The target is an Fe-S oxidoreductase from Actinomycetes.

Target sequence: MSDERPLFSALRAAARSSWQSTVVTALALLYARMLGAKPRFEGRTRLFIASGMRGGFARAGTTVGGVFLTGKDPSARLIRHESVHADQWARYGFTFPVRYWIEELRNPRGKNRFEIEAGLEDGGYVG

Starting minibinder sequence: DEFELTEEEWEALERAFDEYDEYEYERASPLQRRLFRLARRVFRLARRIYRRARREPPGSPRARRLFRAAWGVLSVAAILKMLAA

Predicted complex (target, then binder):
């Protein structure tokens, strides 16, 4: 059933082979399991989905590294949106959340460049 | 420079830890509360390091080392806060 190579492969895929995002992804998976979630790996988007968590995440969920932490099972559109945030984690590493917060402070909501890149419609910013 | 924060921006980030997180804190598990308290302490350390870096001559090697340290510490605080959320 479980094989280190499939788990390592999924972990590296979710982190886009970034060593910093790999560390963050591993910690996020541990955190999700400590809170009772059973993360599943979505292969097309290369994103772990940890649904069914009670609280401890902002609004419709939060992507930490390559793990989307959320309360409800997300739509395919939302998964696509959040997979771009996983790309951003790999690109910026440990500093991504700080960069996101500064950007949100300066250009909030639908003006945030990270949300524009992830797709405003898929993320629920439009309409 | 996108990594240089005004004192007003530092205050806005600190308010996010104090005001917004108190609402989340009341709903959080004991583990999340511990992570949040740690995140806040680490954030305050990052801010202290940043202020120390600002007292050095602009562009000096010491200033650059201290700014990098402040960014690293701030990144740890941000990750802890996200995990506590």
């Amino acid at each position: 059933m479980s094989d280190e190579r499939p788990l390592f492969s999924a972990l590296r895929a979710a982190a886009r082979s970034s060593w910093q995002s790999t560390v963050v992804t591993a910690l996020a998976l541990l955190y999700a399991r400590m809170l009772g979630a059973k993360p599943r790996f979505e292969g097309r988007t290369r994103l772990f989905i940890a649904s069914g968590m009670r609280g401890g995440f902002a609004r419709a969920g939060t992507t930490v590294g390559g793990v989307f932490l959320t309360g409800k099972d997300p739509s395919a559109r939302l998964i696509r949106h959040e997979s771009v945030h996983a790309d951003q984690w790999a690109r910026y590493g440990f500093t991504f959340p700080v960069r996101y917060w500064i950007e949100e402070l300066r250009n909030p909501r639908g003006k945030n460049r990270f949300e524009i890149e992830a797709g405003l419609e898929d993320g629920g910013y439009v309409g | 420079d996108e990594f240089e924060l005004t004192e007003e921006e530092w205050e806005a980030l600190e308010r996010a830890f104090d005001e917004y997180d108190e609402y989340e804190y009341e709903r959080a598990s004991p583990l999340q509360r511990r992570l949040f308290r740690l995140a806040r302490r680490v954030f305050r350390l990052a801010r202290r390091i940043y202020r120390r870096a600002r007292r050095e001559p602009p562009g000096s090697p010491r200033a650059r080392r201290l700014f990098r340290a402040a960014w690293g510490v701030l990144s740890v605080a941000a990750i802890l806060k996200m995990l506590a959320a």

All structures and binding changes here are computational predictions, not measurements.

## Design 1

The binder's W71, in helix 3, rests against target T95 and V98. Should W71→A be considered a gain-of-binding variant?

Result: No, it is predicted to lose binding. Alanine hardly reaches either residue, so the lost ring surface probably explains the drop. W71 stays.

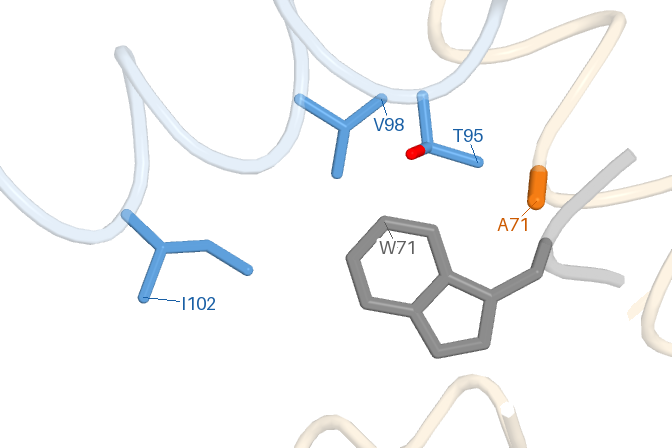
W71→A beside target T95, V98 and I102, with the old side chain gray, the new one orange and target residues blue. Here and below, any dashes link polar atoms that lie close in one sampled model; the discussion ignores those that don't recur across predictions.

## Design 2

In binder helix 1, L13 lies against target W101. Does L13→M weaken binding?

Result: No, it strengthens predicted binding. Methionine keeps W101 and adds target L105, suggesting that its longer, flexible chain can bridge the two hydrophobic residues. This becomes the best design so far.

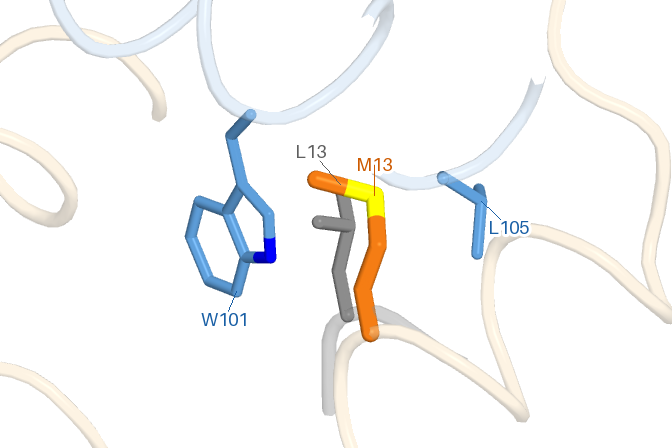
L13→M beside target W101 and L105.

## Design 3

In binder helix 3, L74 contacts target V98, while A84 grazes target Y31. Does the L74→G/A84→I variant hold on to the target more tightly?

Result: Seemingly not; its modelled grip loosens. Glycine scarcely reaches V98, and isoleucine finds no stable partner. Glycine may also destabilize the helix, though neither change is tested alone. Both are dropped.

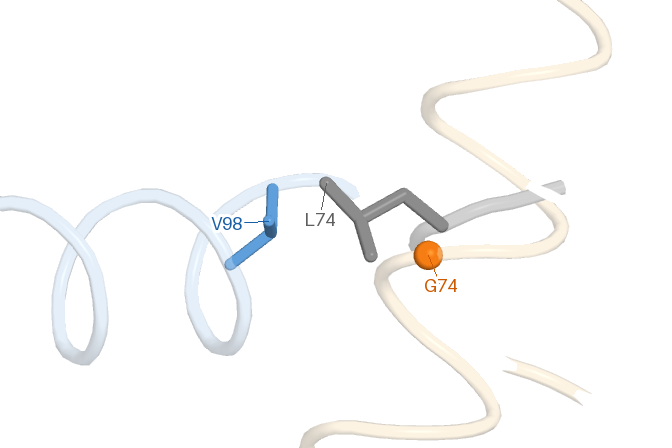
L74→G beside target V98.

## Design 4

Along binder helix 3, W71 now covers target T95, V98, R99 and I102, I79 meets target W89 and P97, and K81 lies against target W101. Would W71→A/I79→M/K81→M strengthen how the binder grips the target?

Result: No, it greatly weakens the predicted grip. A71 only brushes V98, M79 keeps just P97, and M81 has no lasting contact. Thinning the interface at several points along one helix probably compounds the cost. None is kept.

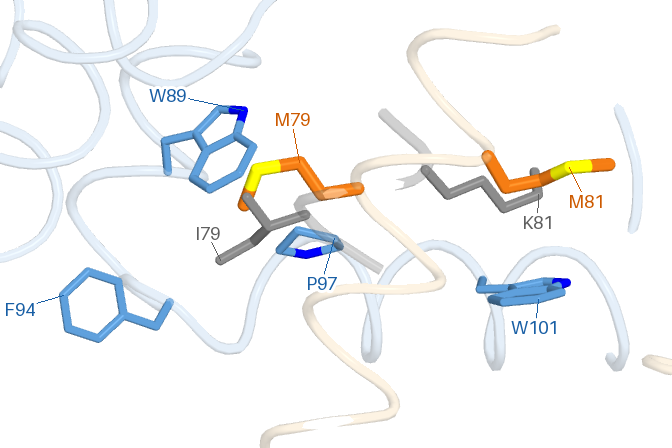
I79→M/K81→M beside target W89, F94, P97 and W101.

## Design 5

Binder Q32, in helix 2, touches target G55, and A78, in helix 3, sits against target P97, V98 and W101. Does the binder bind the target better with Q32→T/A78→S?

Result: No, it is predicted to bind worse. T32 only skims target G56. S78 retains P97 and V98 and makes a backbone hydrogen bond with W101, but binder L31 and L35 leave target Y31. A polar hydroxyl may suit this hydrophobic spot poorly, or the helix 2 losses may matter more. The pair is discarded.

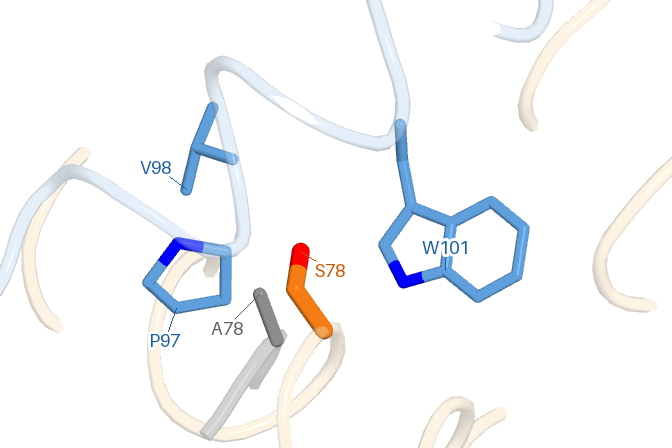
A78→S beside target P97, V98 and W101.

## Design 6

Binder L35, in helix 2, leans on target Y31, which binder A84 only grazes. Should L35→V/A84→F be considered a gain-of-binding variant?

Result: No, it loses binding in the model. Valine makes no stable contact, and phenylalanine merely brushes the target loop at G56 and F57. The added ring apparently cannot make up for valine's shorter reach. Neither is kept.

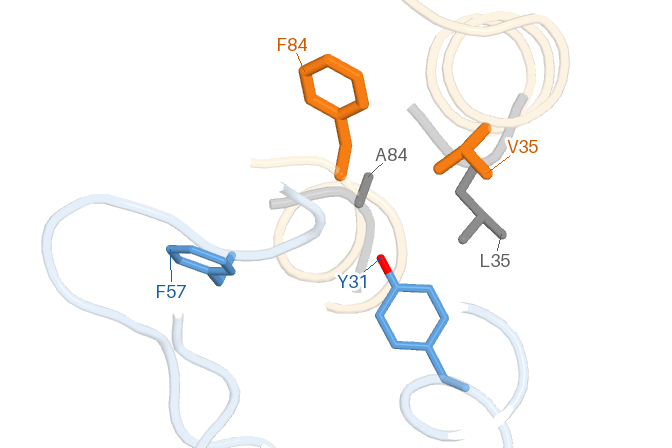
L35→V/A84→F beside target Y31 and F57.

## Design 7

In binder helix 3, S75 lightly touches target F94, T95 and V98, while A78 meets target P97, V98 and W101. Does S75→P/A78→F weaken binding?

Result: Yes, it is predicted to. P75 settles against F94 and V98, and F78 keeps alanine's partners, but binder M13 and F17 lose W101. Proline may strain the helix, or the new ring may crowd helix 1 away. Both are dropped.

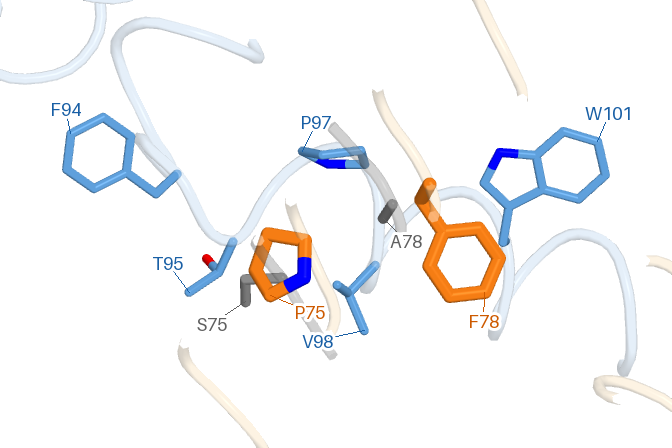
S75→P/A78→F beside target F94, T95, P97, V98 and W101.

## Design 8

E2, in the binder's opening loop, just reaches target R106, and binder Q32 contacts target G55. Does the E2→P/Q32→R variant hold on more tightly?

Result: Seemingly not; its computed grip loosens. Neither new residue engages the target consistently, and target Y31 loses its contacts with binder L31 and L35 and its backbone hydrogen bond with binder L83. That loosening may explain the decline. The pair is set aside.

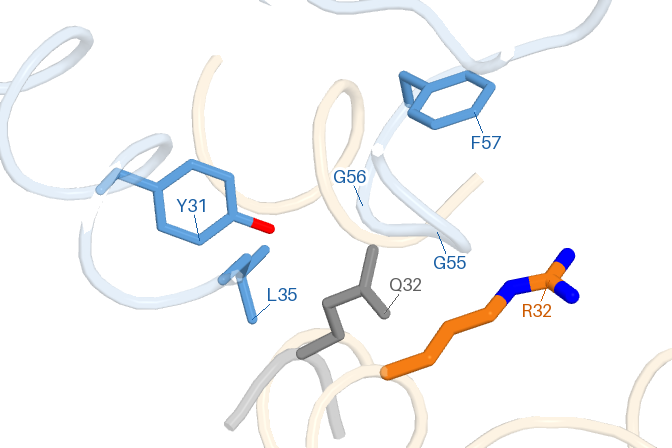
Q32→R beside target Y31, L35, G55, G56 and F57.

## Design 9

Binder W71 spans target T95, V98, R99 and I102. Would W71→Y strengthen the binder's grip?

Result: No, it weakens the predicted grip. Tyrosine only grazes V98, and helix 2 loses contacts with target Y31 and G55. A smaller aromatic ring apparently cannot cover the same surface, so W71 stays.

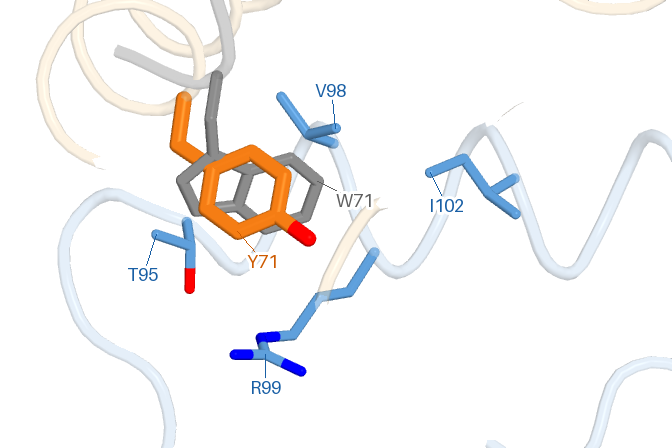
W71→Y beside target T95, V98, R99 and I102.

## Design 10

Binder A78 nestles against target P97, V98 and W101. Does the binder bind better with A78→M?

Result: No, it is predicted to bind far worse. Methionine touches the same residues, but binder F17, L31 and Q32 lose target W101, Y31 and G55, respectively. In these surroundings, the extra bulk may push other parts of the binder away. The change is dropped.

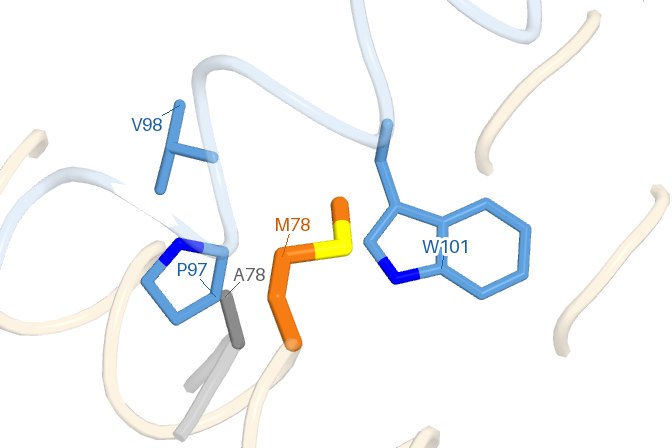
A78→M beside target P97, V98 and W101.

## Design 11

Binder I79, in helix 3, contacts target W89 and P97. Should I79→Y be considered a gain-of-binding variant?

Result: No, it loses predicted binding. Tyrosine keeps both partners and adds target V24, so the contacts do not explain the loss. I79 stays.

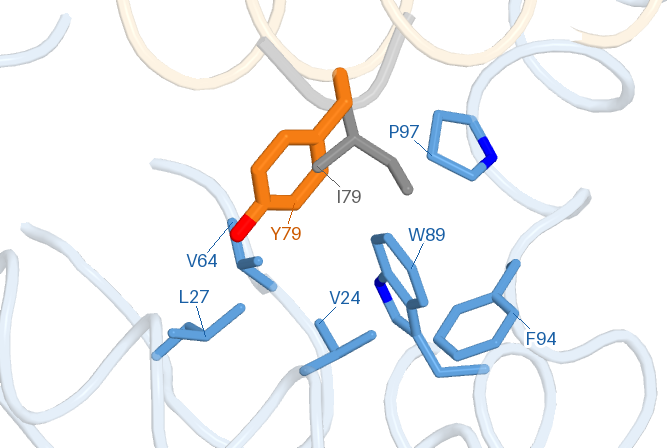
I79→Y beside target residues including V24, W89 and P97.

## Design 12

In binder helix 3, W71 covers target T95, V98, R99 and I102, while A78, two turns along, meets target P97, V98 and W101. Does W71→G/A78→W weaken binding?

Result: No, it strengthens binding in the model. G71 has no stable contact, and W78 keeps alanine's partners. Binder F3 gains T95 and V98 and binder S75 gains target F94, although binder F17 and K81 leave W101. Removing one large ring may let the binder accommodate another, with F3 covering part of the vacated surface. Neither change is tested alone, and both enter the best design so far.

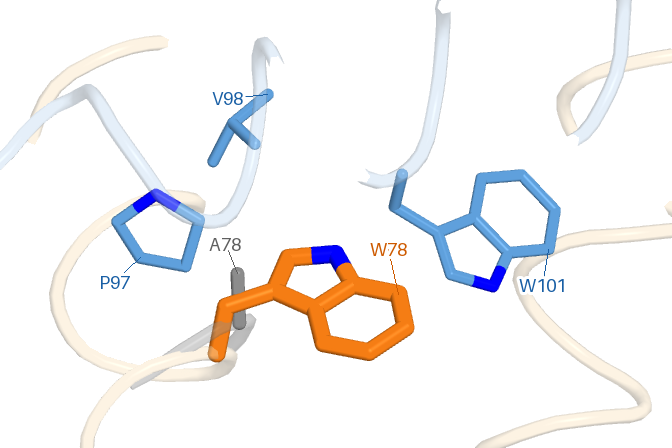
A78→W beside target P97, V98 and W101.

## Design 13

Binder L31, in helix 2, contacts target Y31 and M34. In helix 3, G71 has no regular partner and S75 rests on target F94. Does the L31→I/G71→Y/S75→A variant hold on more tightly?

Result: Seemingly not; its predicted grip loosens sharply. The binder shifts, with I31 moving to target L35, while Y71 and A75 make only glancing contacts. Binder M82 loses target W89 and P97. The shift may be what costs binding, but no single change can be blamed. None is kept.

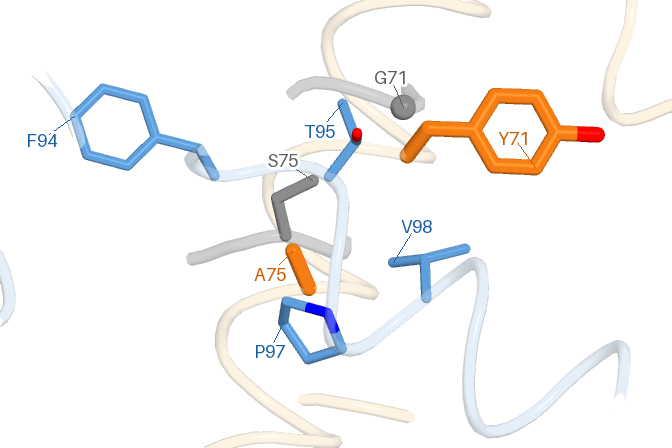
G71→Y/S75→A beside target F94, T95, P97 and V98.

## Design 14

Binder M13 touches target W101, binder L31 meets target Y31 and M34, and binder A84 skims target Y31 and F57. Would M13→F/L31→F/A84→S strengthen the grip?

Result: No, it weakens the modelled grip. F13 spreads across target V98, W101, I102 and L105, F31 keeps only M34, and S84 grazes Y31. Binder E4 also loses a backbone hydrogen bond with target R106. With gains alongside losses, the contacts give no clear explanation. All are dropped.

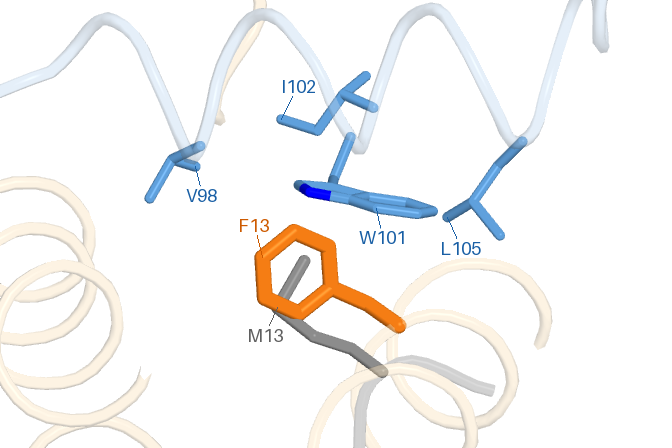
M13→F beside target V98, W101, I102 and L105.

## Design 15

In binder helix 1, E9 touches target L105 and forms a salt bridge with target R106, while M13 contacts target W101. Binder W78 sits on target P97, V98 and W101. Does the binder bind better with E9→F/M13→T/W78→M?

Result: Yes, it is predicted to bind better. The binder repositions: F9 covers target W101, I102 and L105, T13 touches and hydrogen-bonds to W101, and M78 keeps tryptophan's partners. Binder S75 now hydrogen-bonds to the backbone of target F94. Broader hydrophobic coverage and the new hydrogen bonds may outweigh the lost salt bridge. Since M78 fares badly in design 10, its fit probably depends on its surroundings. The changes enter the best design so far together.

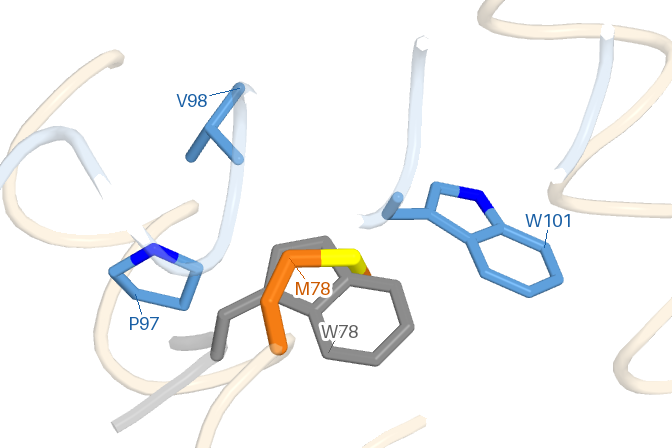
W78→M beside target P97, V98 and W101.

## Design 16

Binder Q32 brushes target G55, G56 and F57. In binder helix 3, L74 contacts target V98, and L83 meets target Y31 and T62. Should Q32→M/L74→V/L83→Y be considered a gain-of-binding variant?

Result: No, it loses a great deal of predicted binding. M32 only skims G56, V74 hardly reaches V98, and Y83 keeps Y31 but trades T62 for target V64 and L69. Binder F9 loses target L105, and binder K81 loses target W101. Looser contact along that target helix is a plausible cause. None is kept.

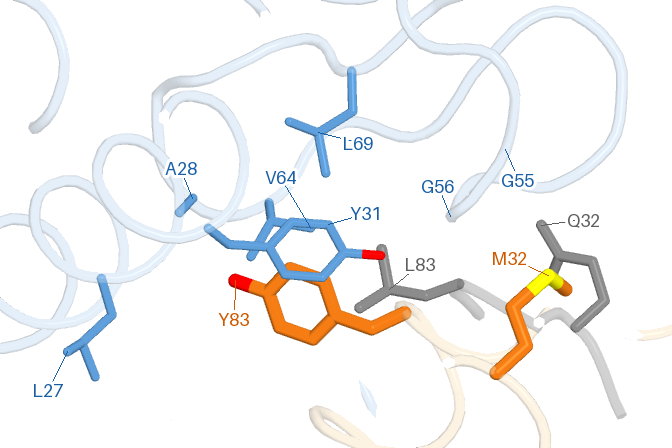
Q32→M/L83→Y beside target residues including Y31, G56, V64 and L69.

## What the target wants

The overall best is design 15, predicted to bind far better than the start, from which it differs by E9→F/L13→T/W71→G/A78→M.

Final sequence: DEFELTEEFWEATERAFDEYDEYEYERASPLQRRLFRLARRVFRLARRIYRRARREPPGSPRARRLFRAAGGVLSVAMILKMLAA

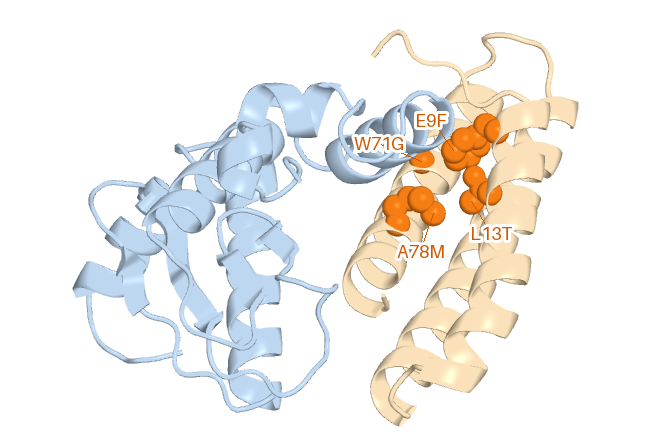
The final complex, with the target pale blue, the binder pale orange and side chains that differ from the start as orange spheres.

The predictions favor hydrophobic coverage of the target helix from T95 to L105. Binder F3 and F9 supply aromatic rings, while L74, M78, I79 and M82 place nonaromatic, hydrophobic chains around target P97 and V98. Small hydroxyl side chains at binder positions 13 and 75 add hydrogen bonds to target W101 and the F94 backbone, and binder D1 pairs with target R99. Leucines at binder positions 31 and 83 hold a second patch around target Y31, L35 and T62.

Bulk at binder positions 71 and 78 seems best chosen jointly: the model favors tryptophan at 71 when 78 is alanine, and large residues at 78 succeed only in designs with glycine at 71. The predictions argue against tyrosine at 71 or 79. Less certainly, because these changes come with others, they also discourage shortening binder L35 or L74, replacing Q32, and putting proline at 75.